Q: How does an antibody grip a surface where acidic and basic side chains crowd together beside exposed aromatic ones? The target is an ankyrin repeat domain-containing protein from Polaromonas sp.

Target sequence: MDRAFNADSLPIVRALLASGANVNACDSNNDQLIHSVASFGDVELLTSVIAAGGNVNASNNYRVQPIQLAALWGKTAMLQALIAAGADIHTLALSGKQPIHNAAKSKSAEALKILIGAGSNVNAKDDDGRRPLDFALQSGTSEMVAVLRAAGAVTGAN

Starting antibody Fv: VH: EVQLVESGGGLVQPGGSLRLSCAASGFTFTINPFHWVRQAPGKGLEWVARIPTGSDNTRYADSVKGRFTISADTSKNTAYLQMNSLRAEDTAVYYCAREQYYPRRDNDVIGYWGQGTLVTVSS VL: DIQMTQSPSSLSASVGDRVTITCRASQDIKYGYVNLLAWYQQKPGKAPKLLIYWANKLQSGVPSRFSGSGSGTDFTLTISSLQPEDFATYYCQQQLNRLYTFGQGTKVEIK

A model of the two together, with the target as the first chain:
């Protein structure tokens, strides 16, 4: 149970669903199957986990929720599906990051567009005072920078 | 080419004070947090302090809390360590360090190091 | 506070040997799907150099003979074929919750 939540966990997730196991079981970090699905799975598998009673807003020990993982990995179909299923687009991890910070680290301009369109704060600061635009300027694409600036984003430092 | 250059080390009496500086150059962006890490002669590495450049959310090792203050001047791309009430056990090489940004990860790591500056606290 | 315990404290090895160094955290240091562990190499009189980040990711410019493994509390640095330039002290380091702890170090010496 304690090792279900990495890139190699998808076969384990599928086996647990097939066996009828408790989809809300968690590892030592309180990561649940839905965290692995948001990171590495597809929308069909997400639908199955939710139908089996999975919590779209499950928080691990670091207050990381599935939507933050989908945003971080640039999983745009998953991100849309999580939002449609009631994921909290404003949730705060212990780092002070919201899903829009994670999307700004993903190199996916589409992930940013999805979250901006859903009402995310483009100027939210994390615990280090960094805003989404700061991440896009460090390693993002010119499209990501343009998307953020068009929505009113500014830098957090200087 | 990125560089971190420490200065301000030297010999000081117990109970004295020193201020270390770390000048950063060659970084594309100035938001990467600064760290101080020290190493006593013949000993291992000990983390001292961290300052993010966009907030006042500083962190300190318990061994230096209340005596040391980390600060930064983003306009000069420079970090500082004010060391007060110095003790013999504070004798060490003090390294400036800076976090390296990695896309697609929530956390960065210390990836850049200066050459170190020696602080000797001796009667 | 998270304690980091390295083993061994020192070892003697010959060029070409396979070397393993272990690091144990006093609690799980995973954040999301990332183990918040790094490995550093330090030669006498020099600053530390980052080798491995997030337990198993090789830093740019580091030779592929270096690798990291492990998860949760138990981590390993492996040098598959020791080279003359690899005689150094190696440190693991965790960074959970913006608090940073180094292991005590492992000195790799020429036999």
């Amino acid at each position: 149970m304690d090792r279900a939540f990495n890139a190699d966990s998808l076969p384990i997730v599928r086996a647990l669903l097939a066996s009828g196991a408790n989809v809300n079981a968690c590892d030592s970090n309180n990561d649940q199957l839905i965290h692995s699905v948001a990171s590495f799975g597809d929308v069909e598998l997400l639908t199955s986990v939710i139908a089996a009673g999975g919590n779209v807003n499950a928080s691990n020990n670091y207050r990381v929720q599935p939507i933050q993982l989908a945003a971080l990995w640039g999983k745009t179909a998953m991100l849309q599906a999580l939002i449609a299923a009631g994921a909290d687009i404003h949730t705060l991890a212990l780092s002070g990051k919201q899903p829009i910070h994670n999307a700004a680290k993903s190199k996916s301009a589409e992930a940013l567009k999805i979250l901006i369109g859903a009402g995310s704060n483009v100027n939210a600061k994390d615990d280090d005072g960094r805003r989404p635009l700061d991440f896009a300027l460090q390693s993002g694409t010119s499209e990501m920078v343009a998307v953020l600036r068009a929505a009113g984003a500014v830098t957090g430092a200087n | 080419e990125v560089q971190l250059v420490e200065s301000g080390g030297g010999l000081v009496q117990p109970g004295g004070s020193l201020r270390l500086s770390c000048a950063a150059s060659g970084f594309t962006f100035t938001i990467n947090p600064f760290h101080w890490v020290r190493q006593a002669p013949g000993k291992g590495l000990e983390w001292v302090a961290r300052i993010p450049t966009g907030s006042d959310n500083t962190r300190y090792a318990d061994s230096v809390k209340g005596r040391f203050t980390i600060s930064a001047d983003t306009s000069k791309n420079t970090a500082y360590l004010q060391m007060n009430s110095l003790r013999a056990e504070d004798t060490a090489v003090y390294y400036c360090a800076r976090e390296q940004y990695y896309p697609r990860r929530d956390n960065d790591v210390i990836g850049y190091w200066g050459q170190g500056t020696l602080v000797t606290v001796s009667s | 506070d998270i304690q980091m315990t390295q083993s061994p404290s020192s070892l003697s090895a010959s060029v070409g040997d396979r070397v393993t160094i272990t690091c144990r955290a006093s609690q799980d240091i995973k954040y999301g799907y990332v183990n918040l562990l790094a490995w550093y190499q330090q030669k006498p009189g020099k600053a530390p150099k980052l080798l491995i980040y997030w337990a198993n990711k090789l830093q740019s410019g580091v030779p592929s003979r270096f690798s990291g493994s492990g998860s949760g509390t138990d981590f390993t640095l492996t040098i598959s074929s020791l080279q003359p330039e690899d005689f150094a002290t190696y440190y693991c380091q965790q960074q959970l919750n913006r608090l940073y702890t180094f292991g005590q170090g492992t000195k790799v010496e020429i036999k």

A: Its contacts have to repay the cost of stripping water from those charges. All structures and outcomes here are computed, not measured. H: and L: mark the antibody's heavy and light chains, unprefixed residues are the target's, and numbering is sequential along each chain. Each variant is compared with the reference, the best design so far.

Q: What does H:G54E + H:P103G + L:G32K do?

A: H:G54 in CDR-H2 shares a backbone hydrogen bond with D128, H:P103 in CDR-H3 rests on K107 and S139, and L:G32 in CDR-L1 grazes D31, N60 and Y62. Predicted binding is greatly reduced. No reliable pose emerges, so the new contacts are unknown. Replacing glycines with charged residues while removing a proline may disturb the loops.

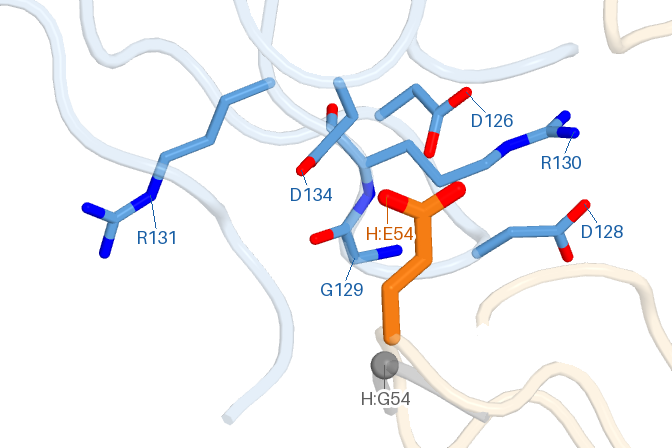
H:G54E is overlaid on the reference pose near D128, G129 and R130, with the old side chain gray, the new one orange and target residues blue. Throughout, dashed lines are the polar contacts of just the one model drawn; the text follows the consensus of the predictions, so the two can differ.

Q: And H:R50A + L:Y33V?

A: H:R50 in CDR-H2 forms a salt bridge with D128. L:Y33 in CDR-L1 lies against F5, H35, S36, S39, F40 and L69, hydrogen-bonding to H35 and S36. The predicted effect is negative, and the antibody cannot be placed with confidence. Losing the charge pair, the broad ring or both could be responsible.

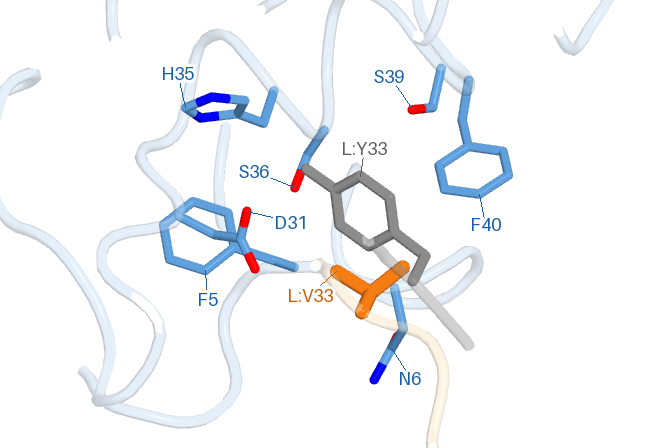
L:Y33V is overlaid on the reference pose beside F5, H35, S36 and F40.

Q: What about H:F29Y alone?

A: H:F29 in CDR-H1 touches Q138. The modelled interface improves, making this the reference. Tyrosine keeps that contact, reaches L137 and hydrogen-bonds to its backbone. The added hydroxyl probably anchors the ring, outweighing L:Y33's lost L69 contact and H35 hydrogen bond.

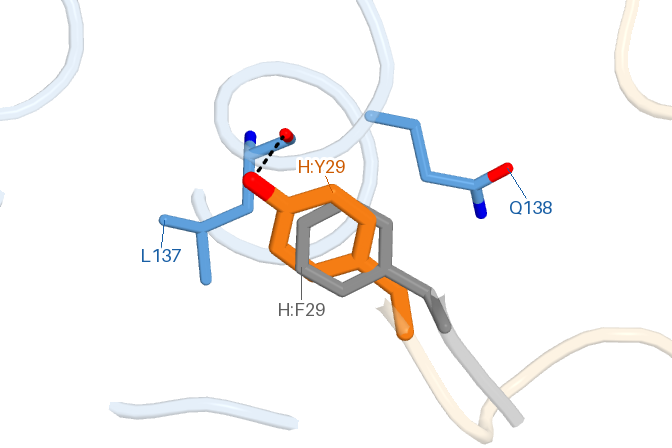
H:F29Y is shown with L137 and Q138.

Q: How does H:T58A + H:R104Y fare?

A: H:T58 in CDR-H2 has no lasting contact, while H:R104 in CDR-H3 leans on W73 and hydrogen-bonds to the S106 backbone. The pair is computed to be unfavorable. The antibody sits differently, with H:Y104 against F5 and H:A58 still unengaged. The new ring may favor a poorer arrangement, though neither swap is isolated.

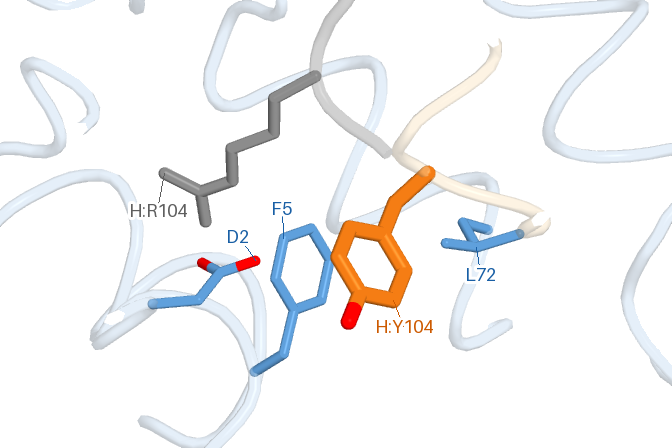
H:R104Y appears near D2, F5 and L72, with the reference laid onto the variant's pose.

Q: What happens with H:R104I + L:R98Y?

A: H:R104 again starts at W73 and S106. L:R98 in CDR-L3 pairs with D128 but lies near the positive K97 and R130. The modelled interface deteriorates sharply. H:I104 only brushes L72, and L:Y98 skims L94, S95, D127 and D128. H:N32 loses its hydrogen bond to Q138, although polar contacts form elsewhere. Seemingly, neither replacement makes up for the arginine contacts lost.

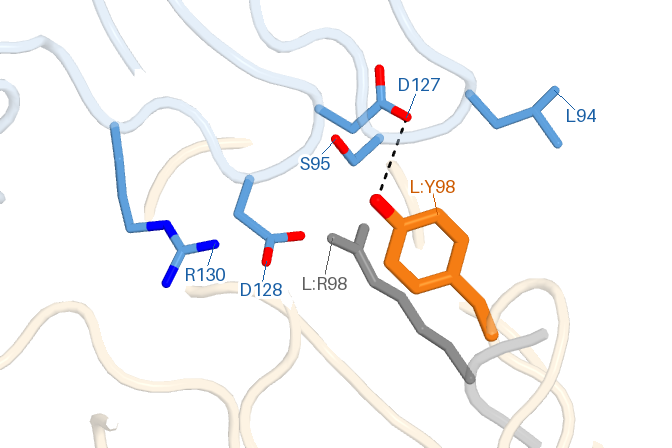
L:R98Y is shown among L94, S95, D127, D128 and R130.

Q: And H:R104Y + L:Y31L + L:R98N?

A: This replaces the same arginines, plus a CDR-L1 tyrosine resting on Y62. Predicted binding is reduced. H:Y104 hydrogen-bonds to the K105 and S106 backbones and touches K107, L:L31 still meets Y62, and L:N98 finds no stable partner. The lost D128 salt bridge may contribute, but the contacts single out no cause.

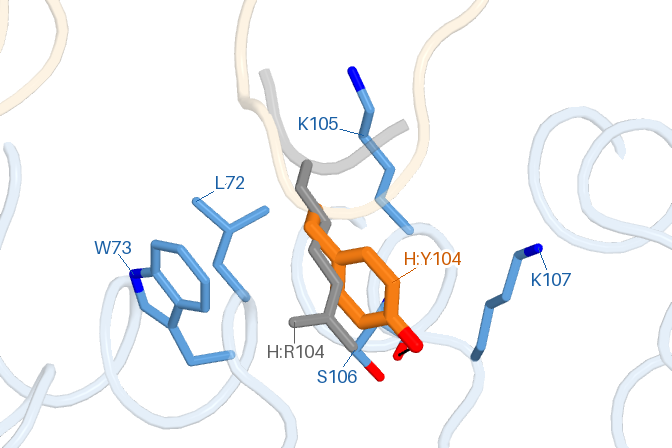
H:R104Y is shown with W73, K105, S106 and K107.

Q: What comes of H:I31S + H:P33F?

A: Both sit in CDR-H1, where H:I31 lies against R130, D134 and Q138, and H:P33 just reaches D128. The predicted effect is strongly negative, with no dependable pose. Serine may give up useful nonpolar packing, while phenylalanine may crowd or reshape the loop.

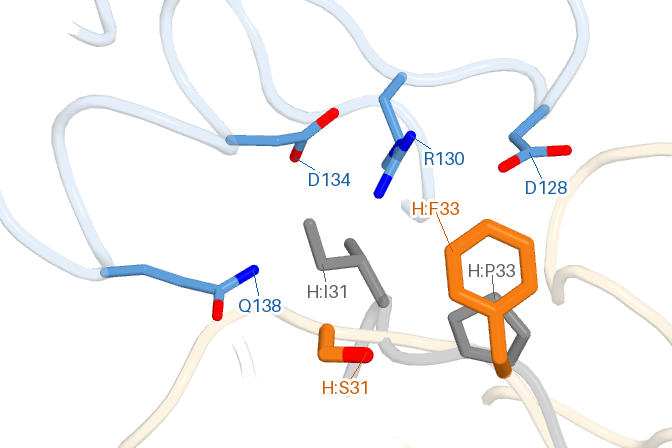
H:I31S + H:P33F is overlaid on the reference pose near D128, R130, D134 and Q138.

Q: What about H:R105G + L:N97M?

A: H:R105 in CDR-H3 uses only its backbone to hydrogen-bond to K105, and L:N97 in CDR-L3 has no persistent contact. Predicted binding is improved, and both swaps join the reference. Glycine keeps the bond, while methionine settles against Y62 and L94. Elsewhere, L:Y33 regains L69, L:K30 loses a bond to Y62, and H:R50 nears the like-charged R130. The gain plausibly reflects new hydrophobic packing, less positive charge near K105, or both.

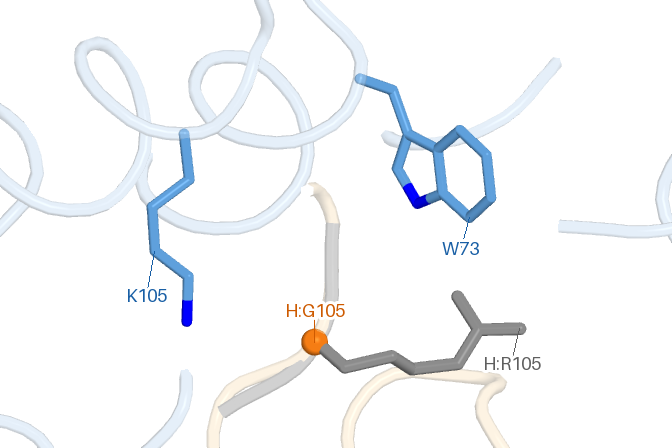
H:R105G is shown beside W73 and K105.

Q: How about L:Y31K + L:Y33I + L:L96I?

A: L:Y31 touches Y62 and V64, L:Y33 covers the patch around F5, S36 and F40, and L:L96 in CDR-L3 meets Y62. The combination is computed to be unfavorable. In an altered pose, L:K31 contacts L94 and pairs with D127, L:I33 touches N61, and L:I96 disengages. The new salt bridge apparently cannot replace the lost packing.

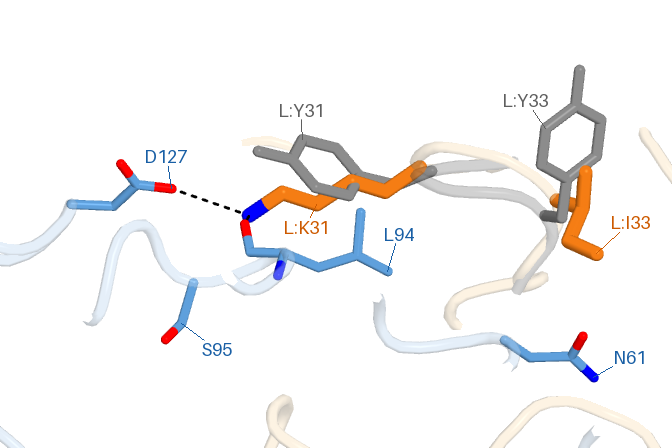
L:Y33I + L:Y31K appears near N61, L94 and D127, with the reference laid onto the variant's pose.

Q: What does H:G54L + L:Y33F give?

A: H:G54 now only grazes D128 and G129, while L:Y33 covers its patch and hydrogen-bonds to S36. The predicted effect is positive, so this becomes the reference. Leucine reaches G129, R130 and G156. Phenylalanine gives up the hydrogen bonds but keeps the patch and adds N6. Alongside the valine and isoleucine variants, this suggests the ring matters more than its hydroxyl. H:54 may suit a nonpolar side chain better than the earlier glutamate, but either swap could supply the gain.

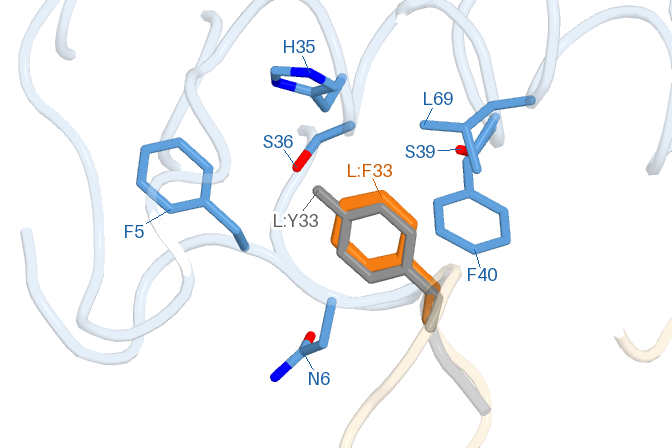
L:Y33F is shown among F5, N6, S36, F40 and L69.

Q: And H:R104G + H:N107Q + L:R98Y?

A: H:R104 now makes only a backbone hydrogen bond with K105, H:N107 in the same loop has no regular partner, and L:R98 still pairs with D128 near K97 and R130. The modelled interface improves, and all three swaps carry forward. Glycine preserves the bond, glutamine stays unengaged, and tyrosine makes only glancing contacts. H:D108 gains a salt bridge with K105 and H:Y101 a bond to the F135 backbone, while H:D106 loses one to S95.

Shedding positive charge beside a basic surface may help. Yet H:R104I + L:R98Y sheds the same charge and fares badly, so glycine's size or flexibility, H:N107Q or the intervening swaps probably matter too.

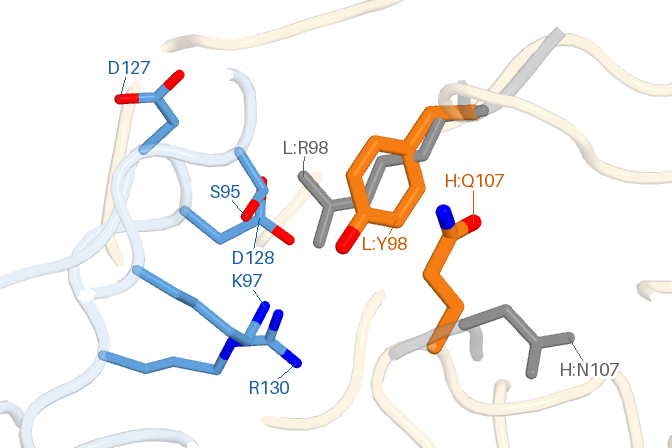
L:R98Y + H:N107Q is shown with K97, D128 and R130.

Q: What follows from H:Y101Q + H:P103W?

A: In CDR-H3, H:Y101 lies along F135, Q138 and S139, bonding to the F135 backbone, and H:P103 touches K107. Predicted binding is essentially unchanged, so the reference stays. Glutamine keeps those neighbors but bonds to S139, and tryptophan still touches only K107. Its extra bulk seems to find nothing more to cover.

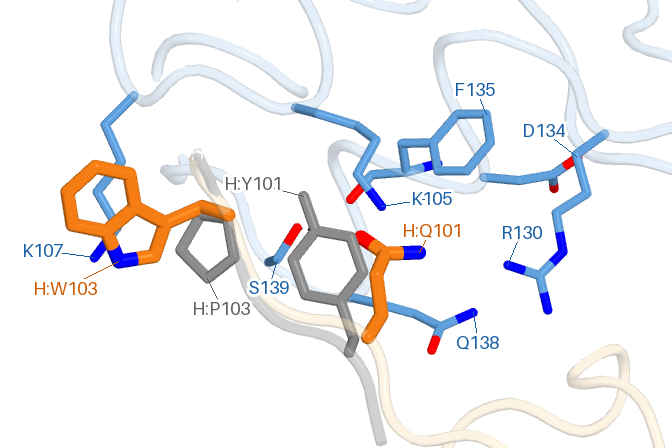
H:Y101Q + H:P103W is shown with K107, F135, Q138 and S139.

Q: How does H:I31L + L:Y98I compare?

A: H:I31 rests on D134, and L:Y98 lightly brushes K97, D128 and R130. The modelled interface deteriorates. Leucine scarcely reaches D134 and A157, and L:I98 holds no contact. H:Y29 shifts from L137 to D134, and H:Y101 loses its F135 bond. Isoleucine's shape at H:31 may position neighboring residues, though the light-chain swap could also contribute.

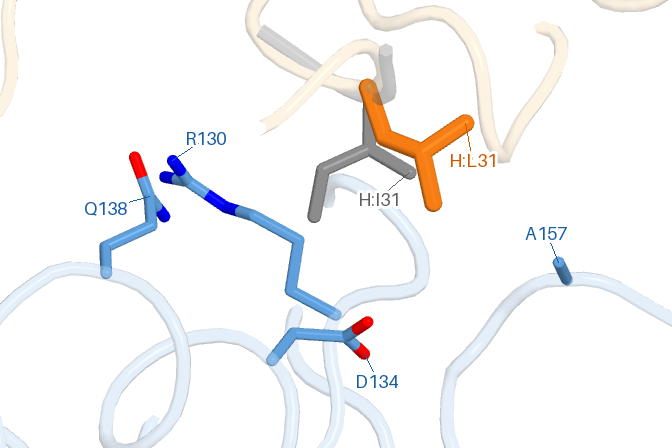
H:I31L is shown near R130, D134, Q138 and A157.

Q: And H:S55A + H:G105A?

A: H:S55 in CDR-H2 touches D128 and hydrogen-bonds to the D127 backbone, while the H:G105 backbone bonds to K105. The predicted effect is about neutral, and neither swap is kept. H:A55 retains D128 without the D127 bond, and H:A105 retains its bond. H:D106 regains S95 as H:Y101 loses its F135 bond, so small changes may cancel.

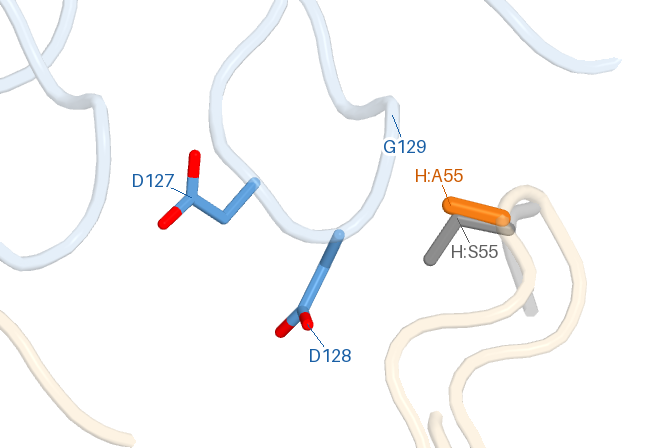
H:S55A is shown beside D127, D128 and G129.

Q: Which design comes out best overall?

A: It carries H:F29Y + H:G54L + H:R104G + H:R105G + H:N107Q + L:Y33F + L:N97M + L:R98Y. Predicted binding is greatly improved over the start, and the interface is modelled with confidence.

Final sequence: VH: EVQLVESGGGLVQPGGSLRLSCAASGFTYTINPFHWVRQAPGKGLEWVARIPTLSDNTRYADSVKGRFTISADTSKNTAYLQMNSLRAEDTAVYYCAREQYYPGGDQDVIGYWGQGTLVTVSS VL: DIQMTQSPSSLSASVGDRVTITCRASQDIKYGFVNLLAWYQQKPGKAPKLLIYWANKLQSGVPSRFSGSGSGTDFTLTISSLQPEDFATYYCQQQLMYLYTFGQGTKVEIK

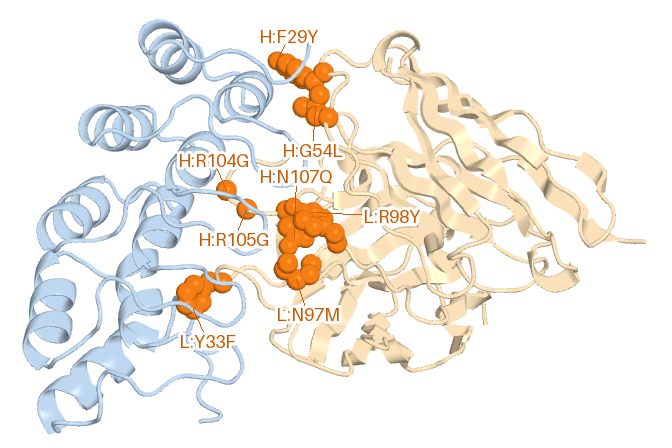
The final complex shows the target in pale blue and the antibody in pale orange, with changed side chains as orange spheres.

Q: What does this target want from a binder?

A: The predictions favor tyrosine at H:29 to reach the L137 backbone, the only swap assessed alone. Less certainly, they favor an aromatic ring at L:33 over F5 and F40, isoleucine at H:31, leucine at H:54, and hydrophobic surfaces at L:31, L:96 and L:97 around Y62.

The favored charges have partners: H:D106 and H:D108 face K97, K105 and R130, H:R50 meets D128, and L:K30 meets D27 and D31. H:104 and H:105 work through their backbones, so glycine suffices. The predictions argue against isoleucine or tyrosine at H:104, branched aliphatic residues at L:33, and probably surplus positive charge beside the target's lysines and R130.